Side-chain changes in a minibinder against a DUF488 domain-containing protein

A phenylalanine on a helix of the target, a DUF488 domain-containing protein, presents its ring to the binder from between negatively charged aspartates. The binder is a helical minibinder of 66 residues. All structures and outcomes here are computed predictions, and none has been tested by experiment.

Target sequence: MTVVERRLWTIGFTKKSAEHFFNSLRDAGVKRLIDVRLNNISQLAGFAKRDDLRFFLKDLAGIEYSHLLDLAPLEGMLDAYKKKRISWAAYELQFLQLMRDRRIEEVLPRELFDASCLLCSEDTPHHCHRRLVAEYLQGHWKDFSVRHLR

Starting binder sequence: SNIEEELDKFIKRFFKKLKKHKKEQGLSKERFNDYAFIFLRVIGKQYPKNIDLFVEIFKKYFKIFR

Folding the sequences together gives this model.
């Protein structure tokens, strides 16, 4: 009997050298980086800026790049959390409700997430919406495994 | 040799693309250099048997395109 399992990874770029970041994606076998950041242009430095990141993914690793705002927080909730006006717990509840309201598991094709990696800025997945997206999708798509690249 | 010709074409193509990217995005000289060295560190590791040749060709095109 053959078990078919789809693979979804997550990664953050903070506290990573470019070498570490791109090698982690390549060594894992990532085929597509799905950027779930609200902002991938302004206030960014170095290789993580959208057009520089797309350039390097293509030319260093042969990895496709997509930016999916459907998986990003709303500006207001992100700002409230970053300015400590709401706790992580409150943000998590609001973000998960946002994913349900957007019906991301129904409107996004599951095939897009096979061999794909969710990107946001944070070093670890603990307090990052990339983890919430990954867990939300895994809860709806039982044939996916999730791994957080460090 | 065949490997030398292949590396020369590959590295030259990268530098052509990086130069174009620099113009399109308005990269500083410092950023261009940083990105060239990211290429060296990431891709050079894939050619351990030919790393000296890789570095030699890299230096040639770095001088040409920077």
């Amino acid at each position: 009997m053959t078990v078919v399992e789809r693979r979804l990874w997550t990664i953050g770029f903070t506290k990573k050298s470019a070498e570490h970041f791109f090698n982690s994606l390549r060594d894992a076998g990532v085929k597509r980086l799905i950027d779930v950041r609200l902002n991938n242009i302004s206030q960014l430095a170095g290789f993580a800026k959208r057009d520089d990141l797309r350039f390097f993914l293509k030319d260093l690793a042969g990895i496709e790049y997509s930016h999916l705002l459907d998986l990003a927080p709303l500006e207001g909730m992100l700002d409230a959390y970053k300015k400590k006006r709401i706790s992580w717990a409150a943000y998590e509840l609001q973000f998960l409700q946002l994913m349900r309201d957007r019906r991301i598991e129904e409107v996004l094709p599951r095939e897009l997430f096979d061999a794909s990696c969710l990107l946001c800025s944070e070093d670890t997945p603990h307090h990052c919406h990339r983890r919430l997206v990954a867990e939300y999708l895994q809860g709806h798509w039982k044939d996916f495994s999730v791994r957080h690249l460090r | 040799s065949n490997i030398e010709e292949e590396l020369d074409k590959f590295i030259k193509r990268f530098f052509k693309k990086l130069k174009k990217h620099k113009k399109e995005q308005g990269l500083s000289k410092e950023r261009f250099n940083d990105y060239a060295f990211i290429f060296l560190r990431v891709i050079g590791k894939q050619y351990p048997k030919n790393i000296d040749l890789f570095v030699e060709i890299f230096k040639k095109y770095f001088k040409i395109f920077r």

That phenylalanine is target F55, and F14, K17, L18 and H21 of binder helix 1 gather around it. On binder helix 2, Y35 hydrogen-bonds to target D52 and the backbone of target G46. Binder I38, F39, V42 and I43 cover a largely nonpolar patch that includes target A18, F56 and L60, and binder K45 forms a salt bridge with target E19.

1. Changing I to L at position 43 and K to N at position 45, both in helix 2, leaves predicted binding about the same. Leucine rests against target L60 as isoleucine did, while asparagine gives up the salt bridge to target E19 and finds no steady partner. That bridge may be dispensable, although the two changes could offset each other. The starting design is retained.

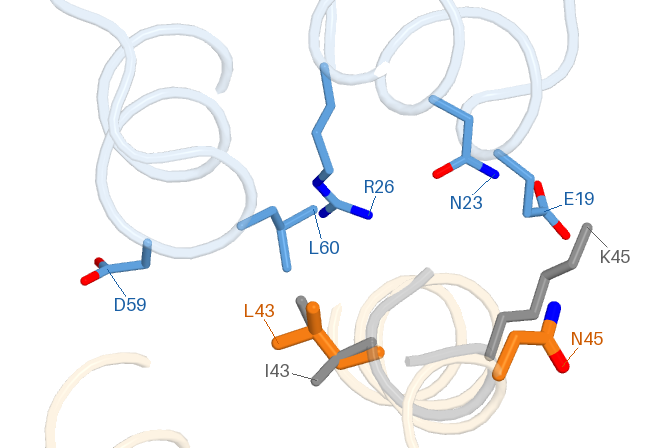
I to L at position 43 and K to N at position 45, with old side chains in gray, new ones in orange, and target E19, N23, R26, D59 and L60 in blue. These views use one predicted model apiece and draw its polar contacts as dashes; some don't hold up in repeat predictions, and the text doesn't count them.

2. With R to L at position 31 in helix 2, the variant is predicted to bind much more weakly and is dropped. The arginine only grazes target G46, yet without it the binder cannot be placed reliably on the target. So slight a contact does not explain the loss.

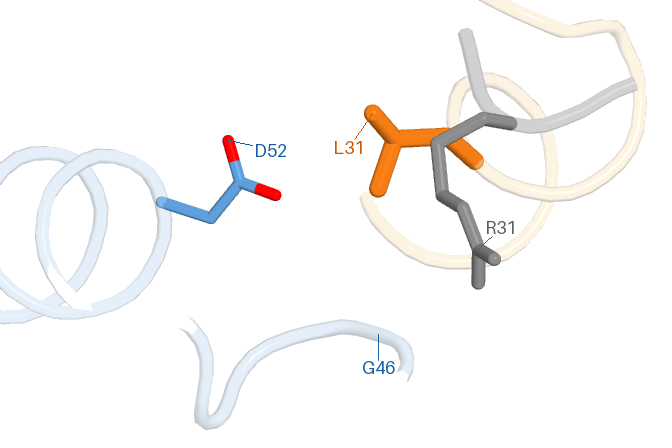
R to L at position 31, overlaid on the earlier design's pose, with target G46 and D52.

3. K to R at position 17 in helix 1 comes out about level in the prediction. Arginine preserves the salt bridge to target D59 and lies against that aspartate instead of target F55. Either positive side chain appears to serve here, and lysine stays.

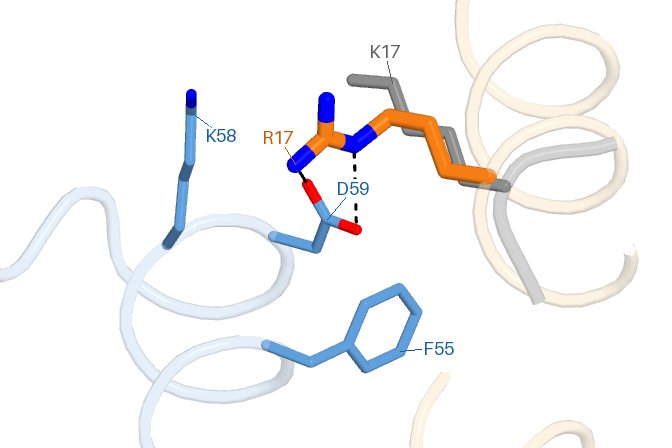
K to R at position 17, with target F55, K58 and D59.

4. The variant with F to N at position 39 in helix 2 comes out behind in the prediction. The phenylalanine leans on target L60, whereas the asparagine variant has no dependable binding position. A small polar amide is probably a poor substitute for a ring beside leucine, and the binder keeps F39.

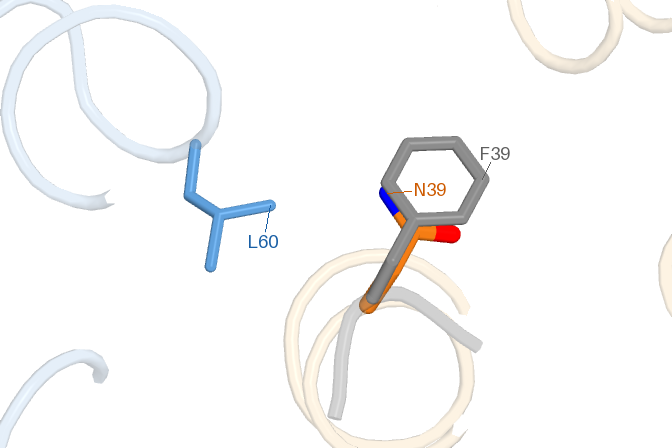
F to N at position 39, with target L60.

5. When V changes to H at position 42 in helix 2, the binder is predicted to bind far more weakly. Valine fits against target E19 and L60; with histidine, the arrangement of the complex is uncertain. The larger, more polar ring may not suit that space, and the change is discarded.

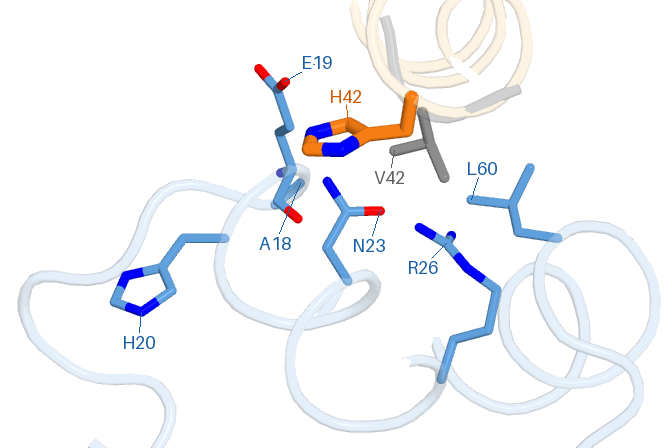
V to H at position 42, overlaid on the earlier design's pose, with target A18, E19, H20, N23, R26 and L60.

6. K to R at position 45 gives a variant that is predicted to bind more tightly. Where lysine paired with target E19, arginine lies along target N23 and forms a salt bridge with target D27. The charge is unchanged, so the gain plausibly comes from arginine's longer reach and broad guanidinium group. This becomes the best design so far.

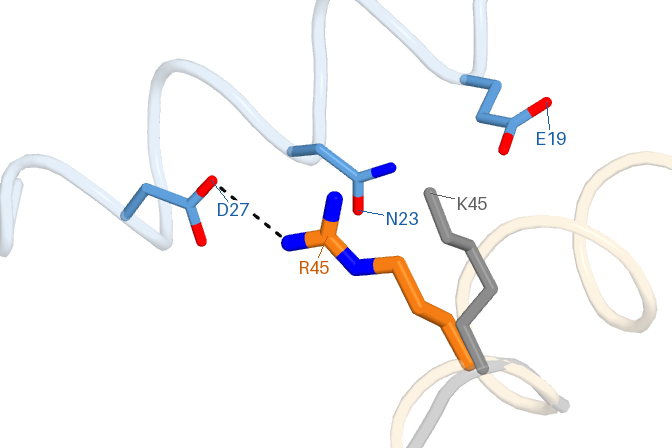
K to R at position 45, with target E19, N23 and D27.

7. Together, L to E at position 18 in helix 1 and R to Y at position 45 come out far behind in the prediction. Beforehand, the leucine touches target F55 and the arginine engages target N23 and D27; afterwards, no trustworthy complex emerges. A charge beside the aromatic ring and the loss of a salt bridge could each be costly, but their effects cannot be separated. Neither change is kept.

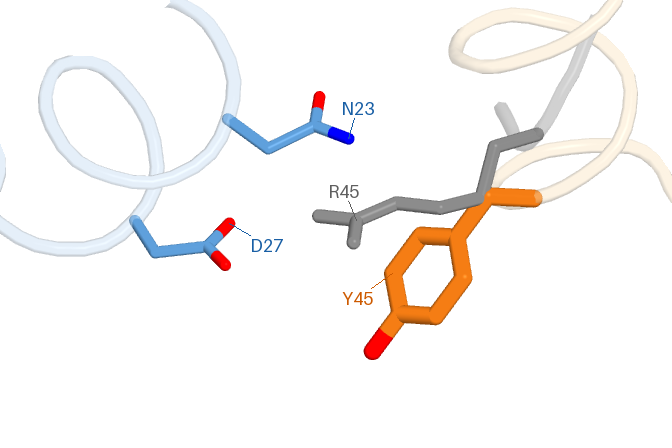
R to Y at position 45, overlaid on the earlier design's pose, with target N23 and D27.

8. I to G at position 43 comes out ahead in the prediction and is carried forward. Glycine hardly reaches target L60, which isoleucine packed against. Elsewhere, binder K17 settles against target D59, and binder Y35 regains its starting hydrogen bond to the backbone of target G46. Removing bulk may let the binder seat itself better, since the local contact alone does not account for the gain.

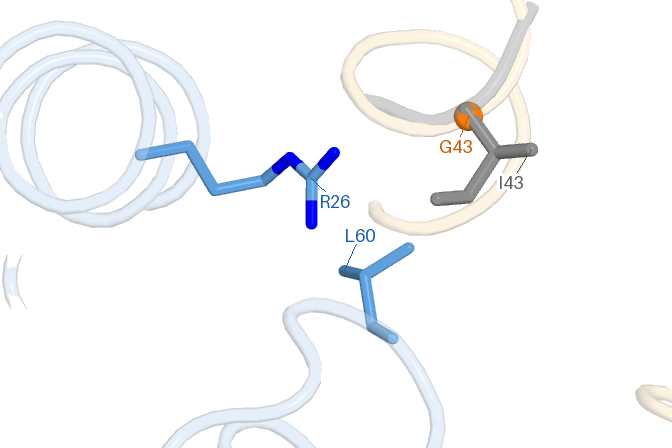
I to G at position 43, with target R26 and L60.

9. With R to K at position 41 and Q to D at position 46, both in helix 2, the variant is predicted to bind more tightly. Lysine stays against target E19 but lacks arginine's salt bridge to it, while aspartate turns a simple contact with target R26 into a salt bridge. Binder K17 also touches target F55 again, and binder R45 now sits near the like-charged target R26. The aspartate may ease that repulsion, but neither change is tested alone. Both enter the best design so far.

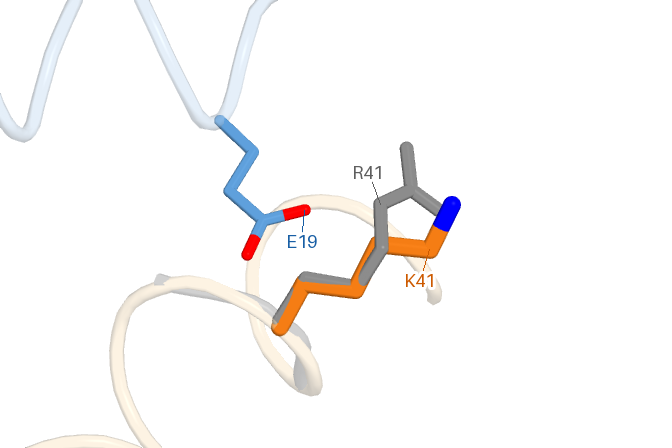
R to K at position 41, with target E19.

10. Predicted binding is essentially unchanged by E to K at position 56 in binder helix 3. Neither side chain makes lasting contact with the target, which probably explains why reversing the charge matters so little. Glutamate is retained.

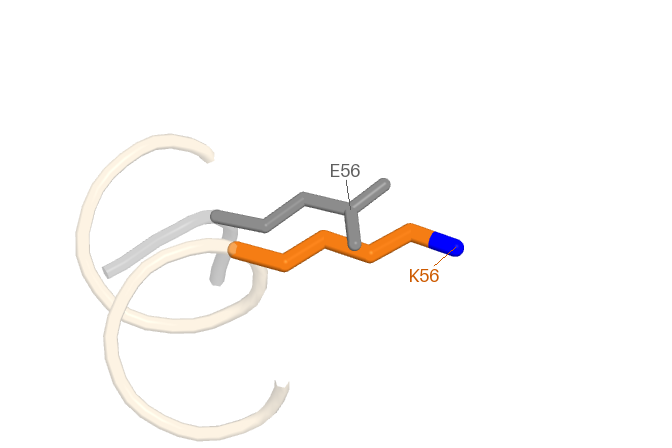
E to K at binder position 56, with no target residue near enough to draw.

11. Changing Q to F at position 25 in helix 1 puts the variant far behind in the prediction. Both side chains lie against target D51, so the contacts alone do not explain the drop. A bulky nonpolar ring may be a worse neighbour for a carboxylate than a polar amide is. Glutamine stays.

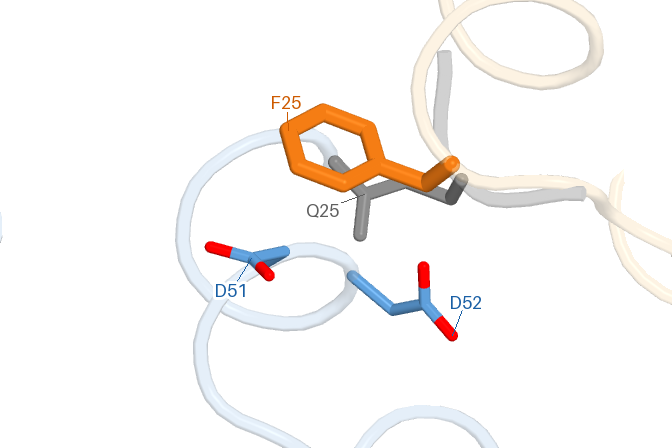
Q to F at position 25, with target D51 and D52.

12. The variant with R to E at position 45 is predicted to bind much more weakly. Glutamate hydrogen-bonds to target N23, but the salt bridge to target D27 disappears. Binder K41 gains a salt bridge to target E19, while binder K17 loses touch with target F55. Pairing with target D27 seems to matter more than relieving the like-charge approach to target R26, and arginine remains.

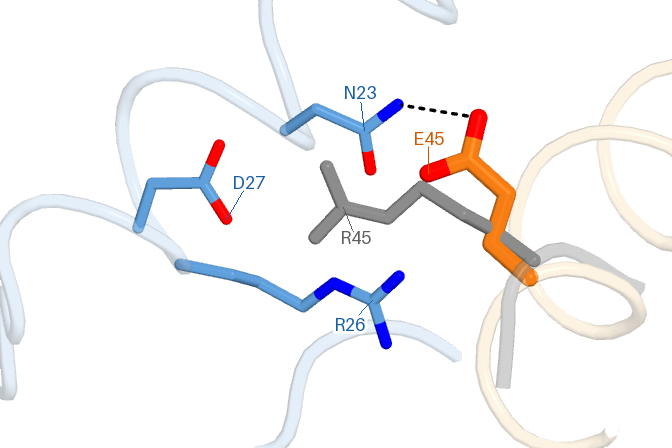
R to E at position 45, with target N23, R26 and D27.

13. F to Y at position 14 in helix 1 comes out behind in the prediction and is not adopted. Tyrosine keeps the contact with target F55 and adds one with target D59. Its hydroxyl may be partly shielded from water without a compensating hydrogen bond, which would favor the plain ring.

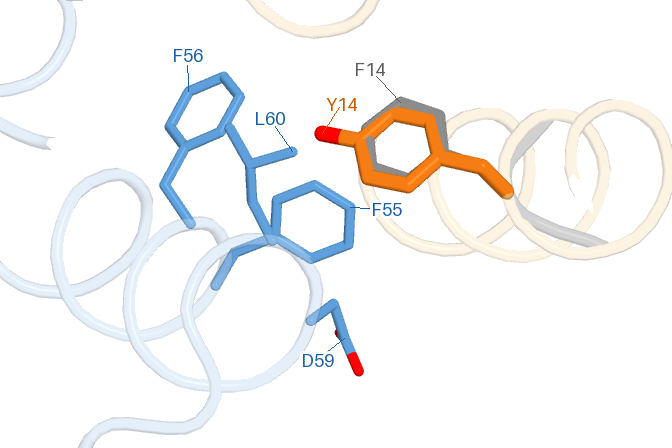
F to Y at position 14, with target F55, F56, D59 and L60.

14. After I changes to L at position 38 in helix 2, the binder is predicted to bind more weakly. Isoleucine contacts target A18 and F56; leucine also reaches target E19, F22 and L60, while binder V42 loses its contact with target F22. Leucine's different branching may crowd that neighbour, so touching more residues need not mean a better fit. Isoleucine is kept.

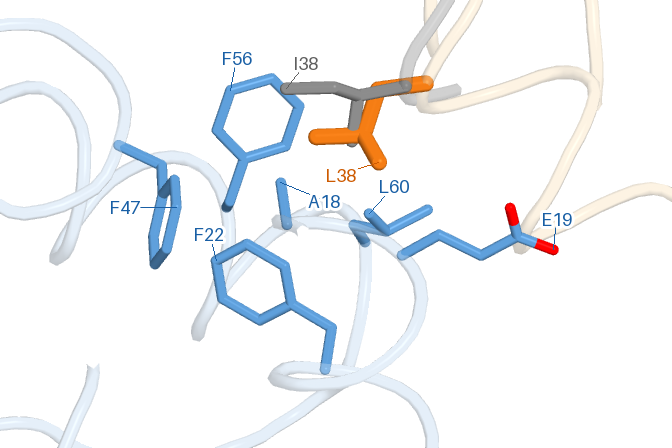
I to L at position 38, with target A18, E19, F22, F47, F56 and L60.

15. V to T at position 55 in binder helix 3 roughly ties with the best design so far in the prediction. The two side chains have similar shapes, and neither engages the target consistently. The change is not carried forward.

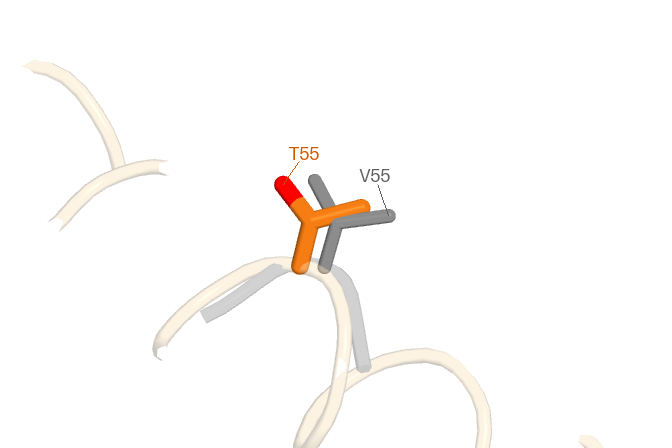
V to T at binder position 55, with no target residue near enough to draw.

16. With Y to R at position 35 in helix 2, the variant comes out far behind in the prediction. Tyrosine nestles against target G46, D52 and F56, hydrogen-bonding to the aspartate and to the glycine backbone. Arginine forms a salt bridge with target D52 and still touches target F56, but loses the backbone bond. A charge pair apparently cannot replace a rigid ring with a well-placed hydroxyl, and tyrosine stays.

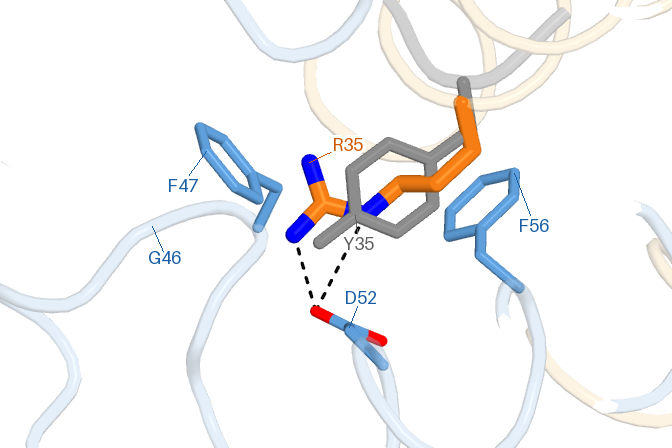
Y to R at position 35, with target G46, F47, D52 and F56.

17. F to M at position 15 in helix 1 yields a variant predicted to bind more tightly, and it becomes the best design so far. Neither residue holds a steady contact with the target. However, the adjacent binder F14 now also reaches target F56, D59 and L60, while binder K17 stops packing against target D59. The effect is probably indirect, with the flexible methionine letting the neighbouring ring settle further into the site.

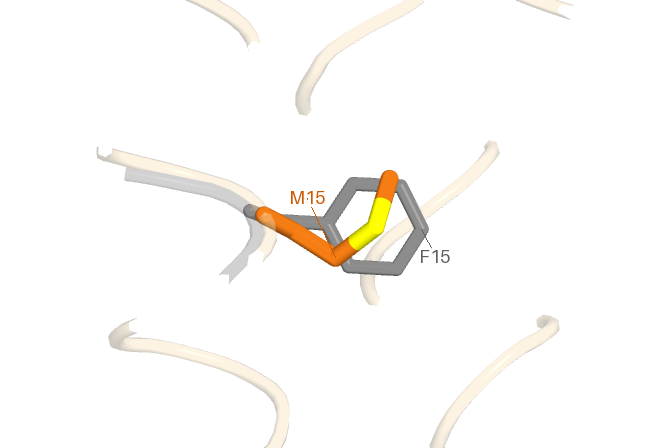
F to M at position 15, with no target residue near enough to draw.

18. I to L at position 38, now made alongside binder M15, again comes out behind in the prediction. Isoleucine already contacts target A18, F22 and F56. Leucine adds target E19, but binder Y35 loses its contact with target F47. In both leucine variants a nearby binder residue gives up a contact, suggesting that isoleucine's shape suits this space better. The change is dropped.

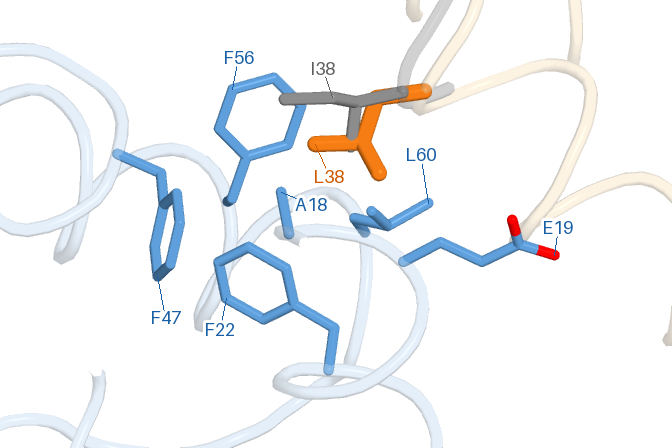
I to L at position 38, with target A18, E19, F22, F47, F56 and L60.

Variant 17 is the best design overall. It carries F to M at position 15, R to K at position 41, I to G at position 43, K to R at position 45 and Q to D at position 46. It is predicted to bind far more tightly than the starting design, and its interface is modelled with confidence.

Final binder sequence: SNIEEELDKFIKRFMKKLKKHKKEQGLSKERFNDYAFIFLKVGGRDYPKNIDLFVEIFKKYFKIFR

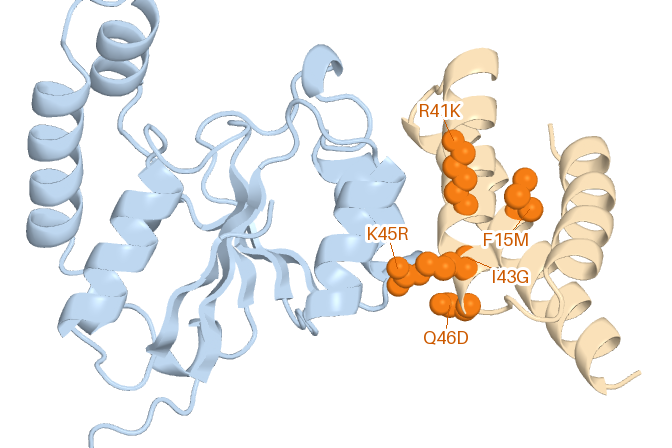
The whole final complex, with the target in pale blue, the binder in pale orange and the side chains that differ from the start as orange spheres.

Against this target, the predictions favor closely fitted nonpolar side chains over target F22, F55, F56 and L60. On the binder, that means phenylalanine at 14, isoleucine at 38 and compact valine at 42, with leucine at 18 and phenylalanine at 39 preserved. Glycine at 43 and methionine at 15 appear to help indirectly. Tyrosine at 35 combines aromatic packing with hydrogen bonds to target D52 and the backbone of target G46, while polar binder H21 and Q25 face the acidic target D51 and D52.

Around this patch, the predictions favor complementary charges: lysine or arginine at binder position 17 for target D59, and arginine at 45 for target D27. Aspartate at binder position 46 pairs with target R26, though its benefit is seen only together with lysine at 41. The binder changes to avoid are added polarity at 14, 39 or 42, leucine at 31 or 38, phenylalanine at 25, arginine at 35 and a negative charge at 45.